# Minibinder variants against an Oscillibacter DUF3783 domain-containing protein

Target sequence: MAGKILLFGFEDLPAILAVSAAAEPFGAEAVPVARGDYGRPIAALAGLEGGAGVPYAGGPLGGRMMVLCGLEDRLAALLPVLAQAGAGPDCLKAVLTDHNRGWNALRLFEELSRERRALSGK

Starting binder sequence: MSEEEKKRRRLEMYFKAIVEAADNKSITRILVKNMTEEEKKEAKKLLEKHFEPAFELFERVLKEE

All structures and outcomes here are computed predictions, with no experimental measurement behind them.

## The target helix around A76 and the binder loop

The first mutant adds A17M and L31P to the starting binder, which serves as the initial template. It is predicted to bind less tightly than the template. Before the edits, binder A17 rests on target A76, and binder L31 lies against target L75, A76 and L79. The mutant cannot be placed reliably on the target. Proline may disrupt binder helix 2 and methionine may crowd helix 1, but their effects cannot be separated.

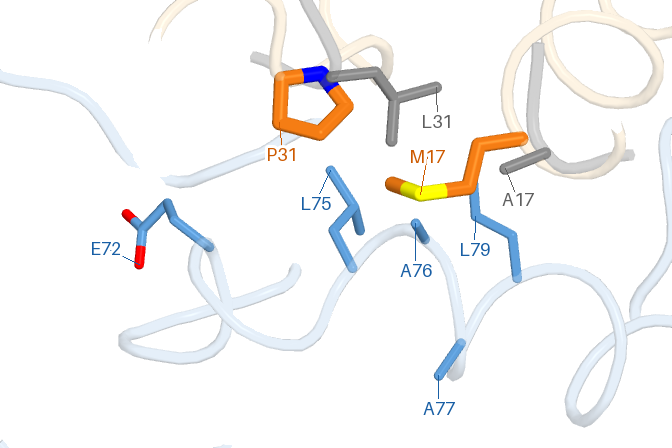
L31P and A17M laid onto the template's pose near target L75, A76 and L79, with old side chains gray, new ones orange and target residues blue. The close-ups each come from a single predicted structure, whose polar contacts are dashed; a bond that most other predictions lack is treated as absent in the text.

With Y14F, the modelled complex is about as tight as the template's. Either ring at binder position 14 contacts target A76, which suggests that the tyrosine hydroxyl adds little. The template keeps Y14.

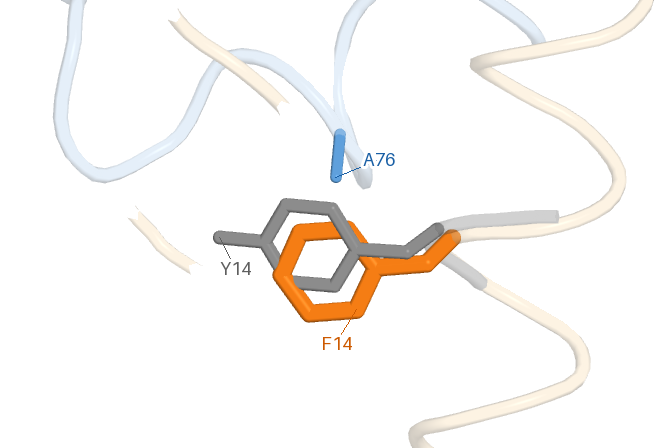
Y14F beside target A76.

Set against the template, the Y14D and D23Y mutant is expected to bind more weakly. Binder Y14 normally meets target A76, while D23, in the binder loop, meets target R116. The mutant has no dependable pose. Trading a ring for a charge beside alanine could be costly, as could trading an acid for a bulky ring beside arginine.

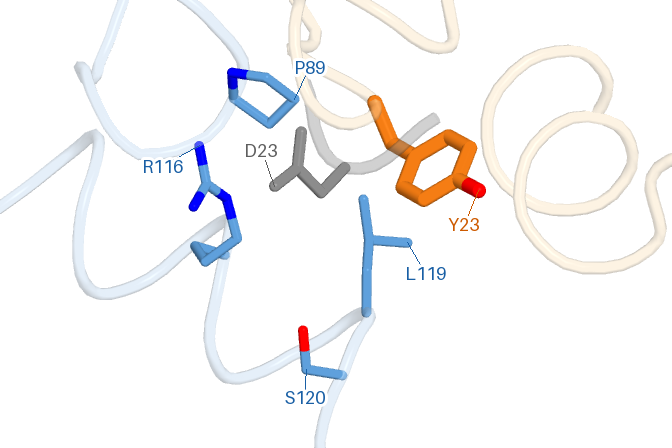
D23Y with target P89, R116, L119 and S120.

The pair M13V and D23N seems not to matter for predicted binding and is not kept. Valine preserves the methionine's contacts with target A76 and A77, so a smaller nonpolar group appears sufficient. Binder N23 only grazes target R116, L119 and S120, whereas D23 sits against R116.

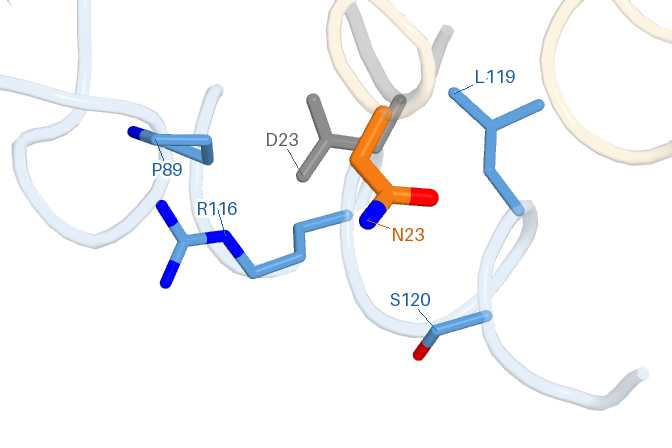
D23N with target P89, R116, L119 and S120.

The Y14F and L31A mutant is predicted to bind less tightly than the template. Its position on the target is uncertain, but Y14F alone is neutral, which points to L31A. Alanine is probably too short to cover the nonpolar patch of target L75, A76 and L79 as leucine does.

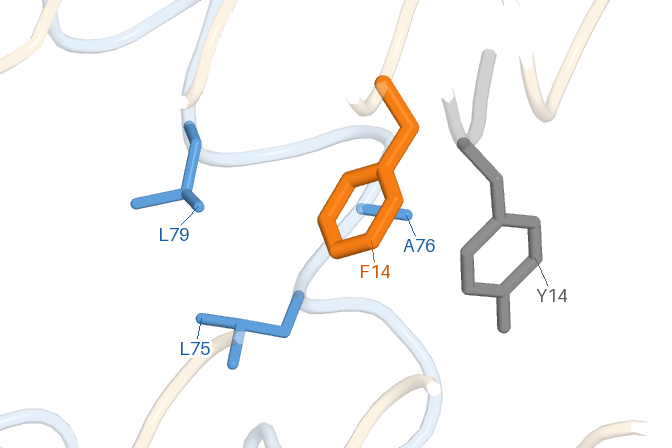
Y14F laid onto the template's pose, with target L75, A76 and L79.

The computed complex with A17G is about as tight as the template's, so the template is unchanged. Glycine gives up the methyl group resting on target A76 and only skims A76, L79 and P80. Binder D23 also loses its contact with target R116. Neither contact appears essential in this background.

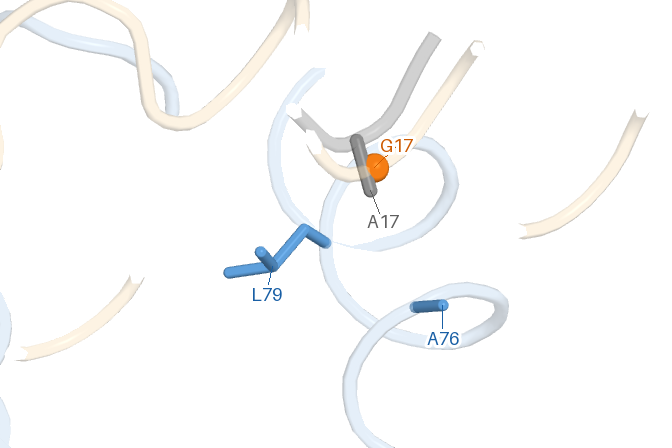
A17G beside target A76 and L79.

## The target loop at E72 and the neighboring helix

Compared with the template, the N34Q mutant is predicted to bind far more tightly, and it becomes the new template. Both amides hydrogen-bond to the backbone of target E72. Glutamine is longer by a methylene and may reach that backbone with less strain on binder helix 2. Elsewhere, binder E20 gains a contact with target A83, and binder I30 loses its contact with target E72.

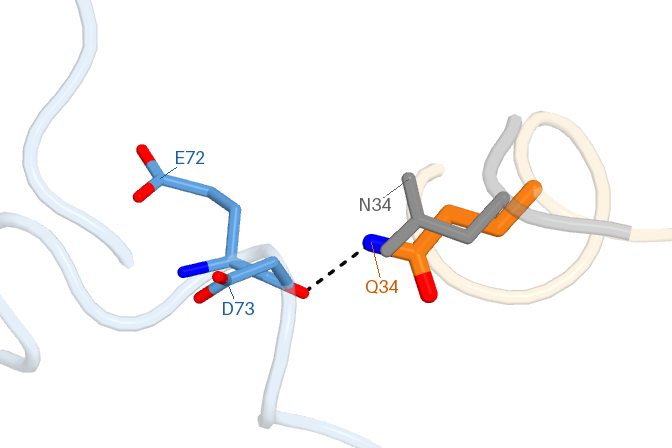
N34Q beside target E72 and D73.

Together, A17G and I18L seem to help predicted binding, and both join the template. Binder G17 again makes only glancing contact with target A76, L79 and P80, and binder E20 loses target A83. Neither isoleucine nor leucine at binder position 18 touches the target consistently, so the contacts do not explain the gain.

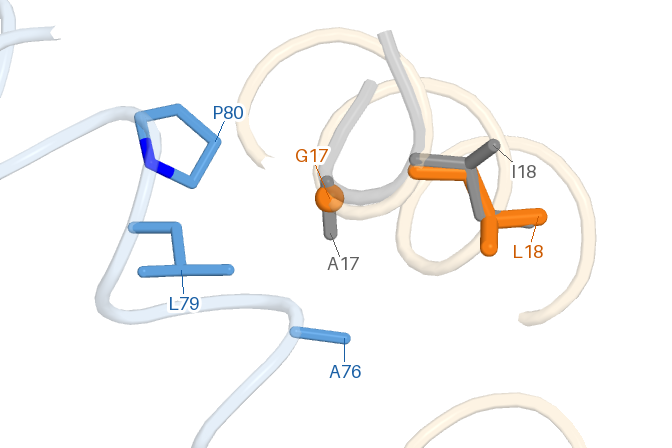
A17G and I18L near target A76, L79 and P80.

## The target helices carrying A77 and L119

The M13E and D23V mutant is predicted to bind far less tightly than the template. In the template, binder M13 covers target A76 and A77, and binder D23 now forms a salt bridge with target R116. No reliable pose emerges for the mutant. Glutamate would bring a charge to a nonpolar surface and valine cannot form the salt bridge, so either edit may contribute.

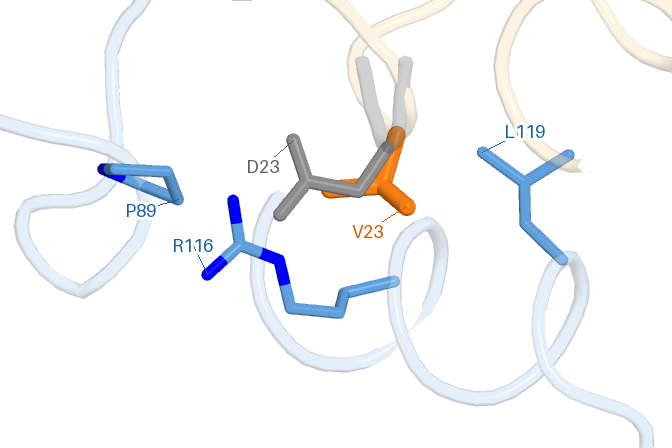
D23V with target P89, R116 and L119.

With M13W and L57K, the modelled complex is much weaker than the template's. Tryptophan keeps the methionine's contact with target A77 but loses A76. On binder helix 4, L57 lies against target L119, whereas lysine merely brushes L119 and S120, and binder R60 comes to rest on L119. Both edits appear to loosen nonpolar packing, and neither can be singled out.

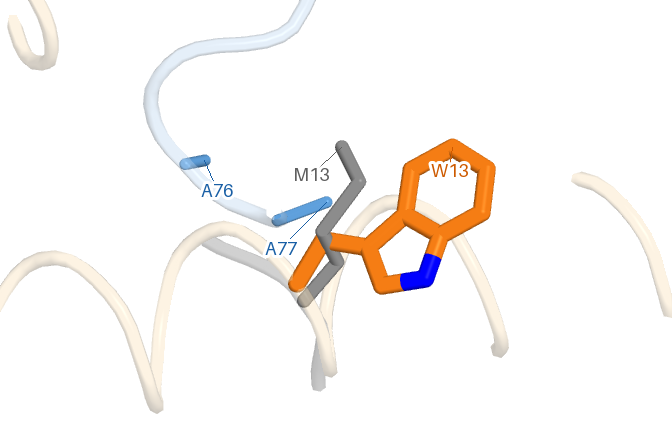
M13W beside target A76 and A77.

Against the template, L31S is expected to bind far more weakly. Binder L31 sits on target L75 and A76, and the serine mutant cannot be positioned with confidence. As with the mutants containing proline or alanine here, the likely problem is the loss of a large hydrophobic side chain suited to a helix.

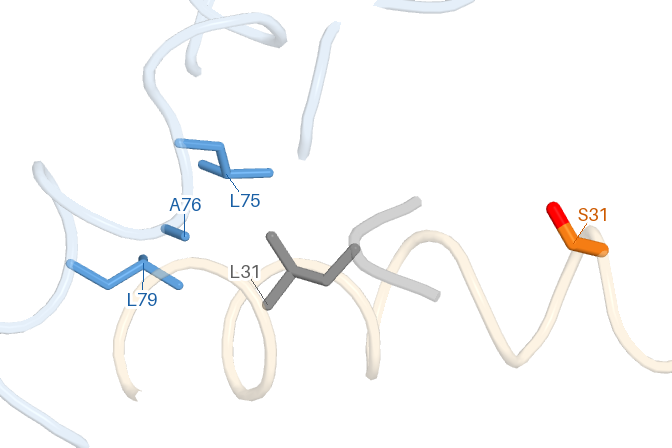
L31S laid onto the template's pose, with target L75, A76 and L79.

K25F seems to hurt predicted binding badly. Binder K25 contacts target E115 and hydrogen-bonds to it through the binder backbone. Phenylalanine keeps both interactions and also reaches target L119, while binder I30 regains target E72. These contacts do not account for the loss, though removing a positive charge beside the acidic E115 might.

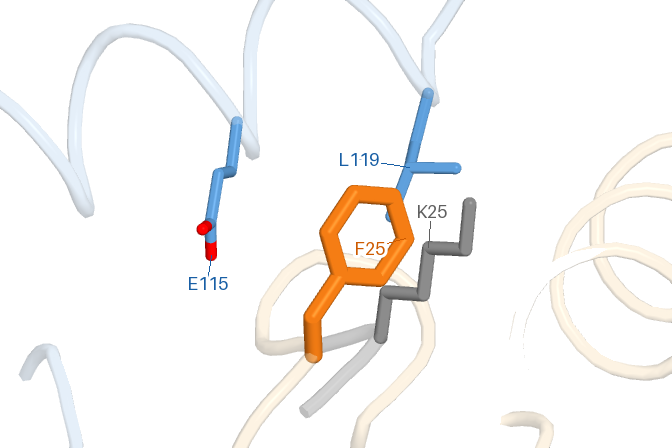
K25F beside target E115 and L119.

The G17A reversion is predicted to bind about as tightly as the template, which keeps G17. Alanine restores the contact with target A76, and binder E20 again reaches target A83. Since glycine and alanine are interchangeable in both backgrounds, the earlier paired gain probably comes from I18L, perhaps through packing within the binder.

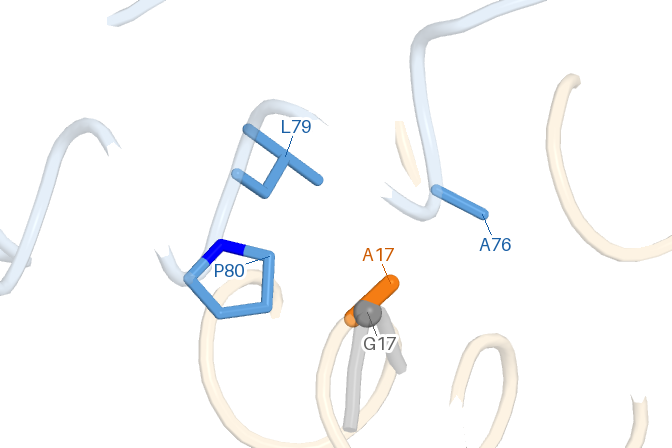
G17A near target A76, L79 and P80.

## The target strand at K93 and V95

The computed complex with I30L and F51S is tighter than the template's, and both edits are carried forward. Binder I30 contacts target L75 and V95, whereas leucine contacts E72 and V95. Binder position 51 lies in a loop and has no consistent target contact before or after. Leucine's different branching may fit better, but no mutant separates it from F51S.

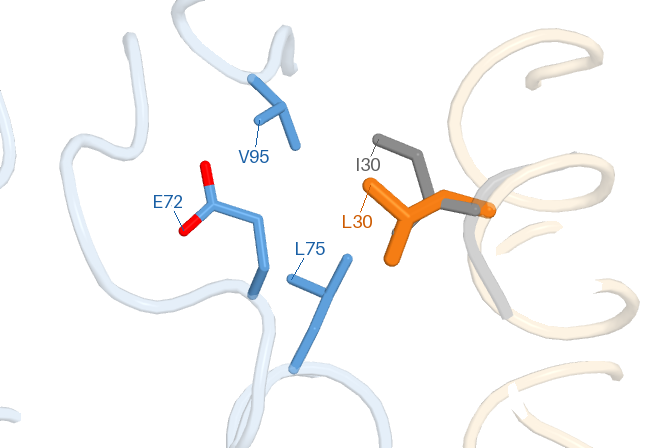
I30L among target E72, L75 and V95.

Relative to this template, the E20R and N24T mutant is predicted to bind much more weakly. Arginine retains the glutamate's contacts with target L79 and P80 and adds A83. Binder N24 hydrogen-bonds to the backbone of target K93, while threonine only grazes K93 and L119. The lost bond is a plausible cause, although the charge reversal at binder position 20 may also count.

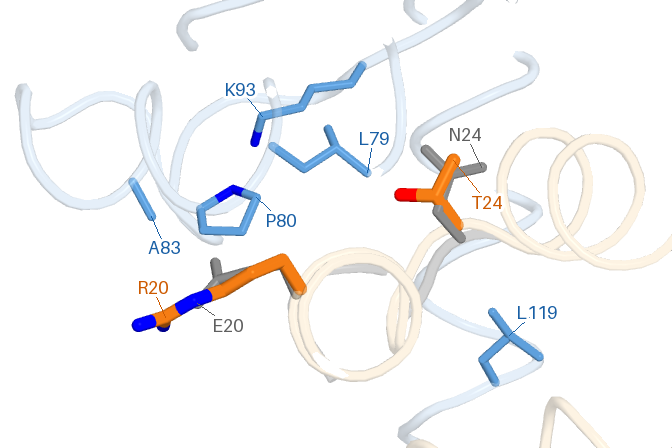
E20R and N24T with target L79, P80, A83, K93 and L119.

## The flanks of the interface, from E72 to L119

Combining G17V and D23W seems to hurt predicted binding severely. In the template, binder G17 lies close to target A76, L79 and P80, and binder D23 pairs with target R116. The mutant's placement is uncertain. Branched valine may crowd a spot that accepts glycine or alanine, and tryptophan replaces a salt-bridging acid with a large ring.

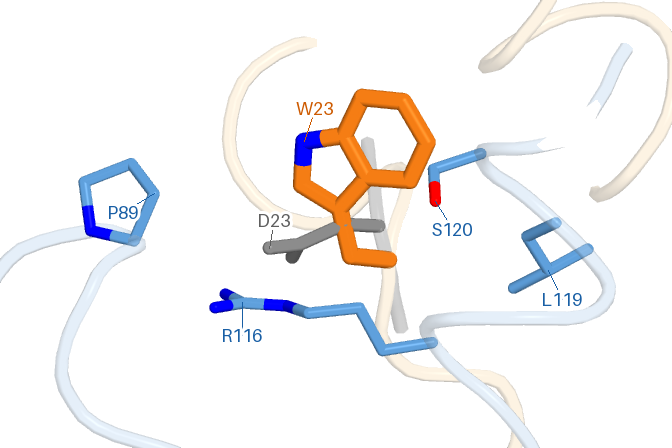
D23W with target P89, R116, L119 and S120.

The Y14E and L57M mutant is expected to bind less tightly than the template. Glutamate hardly reaches target A76, where the tyrosine rests, while methionine preserves the leucine's contact with target L119. Loss of the ring is the more visible change and would fit the mutant containing Y14D, but neither edit is tested alone.

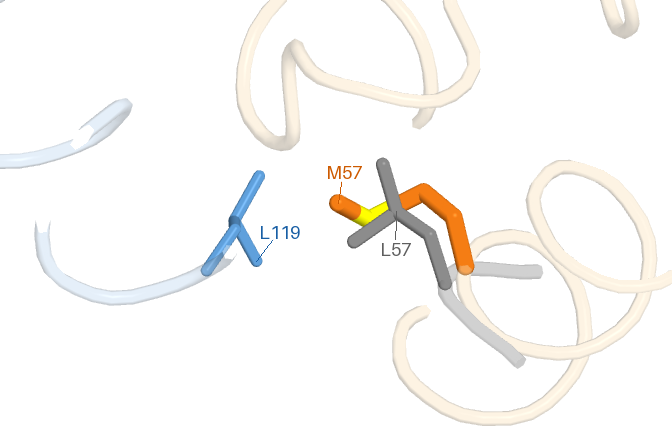
L57M beside target L119.

With the Q34N reversion, the modelled complex is far weaker than the template's. The shorter amide loses the hydrogen bond to the backbone of target E72 and makes only faint contact there. Binder L30 gains target L75, evidently without compensating. This mirrors N34Q and supports the idea that reach matters at this position.

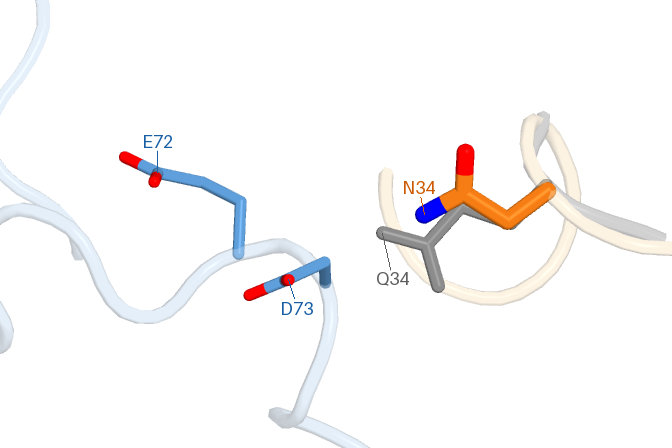
Q34N beside target E72 and D73.

The K33S and R60K mutant and the template are predicted to bind about equally, and neither edit is kept. Binder position 33 makes no lasting target contact with either side chain, and both arginine and lysine at position 60 only skim target L119. Both sites appear peripheral.

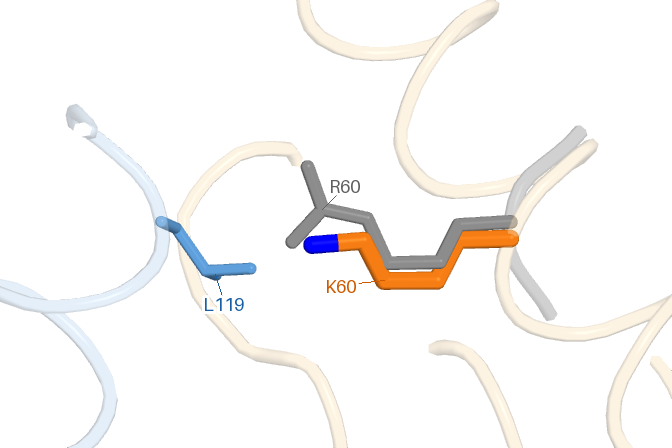
R60K beside target L119.

## The whole interface

The best design carries A17G, I18L, I30L, N34Q and F51S. It is predicted to bind far more tightly than the starting binder, and its interface is modelled with confidence.

Final binder sequence: MSEEEKKRRRLEMYFKGLVEAADNKSITRLLVKQMTEEEKKEAKKLLEKHSEPAFELFERVLKEE

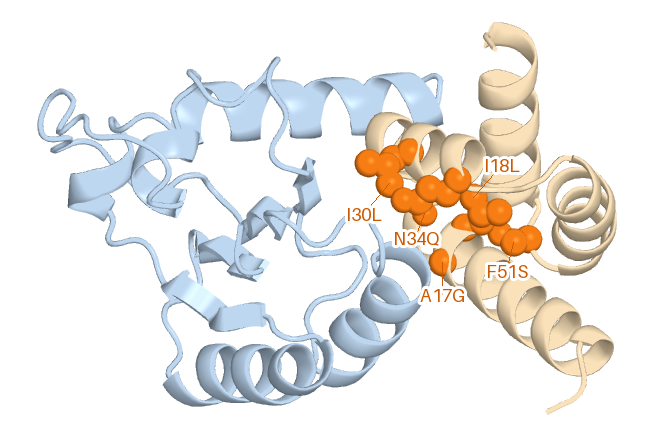
The final complex, with the target pale blue, the binder pale orange and side chains that differ from the start as orange spheres.

The predictions most clearly favor two residues on binder helix 2: a glutamine at 34, long enough to hydrogen-bond to the backbone of target E72, and a leucine at 31 covering target L75 and A76. Nearby, nonpolar binder I27 and L30 meet the target strand at K93 and V95, respectively, although position 27 is never varied.

On binder helix 1, the favored designs have a moderately sized nonpolar residue at 13, an aromatic ring at 14 and glycine or alanine at 17, all facing target A76. Leucine at 18 seems to help indirectly, and binder E20 lies against target L79 and P80. In the binder loop, N24 bonds to the backbone of target K93, and D23 pairs with target R116, though asparagine is tolerated at 23 in the starting background. Binder L57 covers target L119. Many of these preferences rest on paired edits and are less certain.

The predictions argue against shortening binder Q34, putting a small residue or proline at 31, or exchanging K25 for phenylalanine. More tentatively, they disfavor acids at binder positions 13 and 14, added bulk at 13, 17 and 23, and loss of the N24 hydrogen bond. Extra contacts alone do not ensure tighter predicted binding.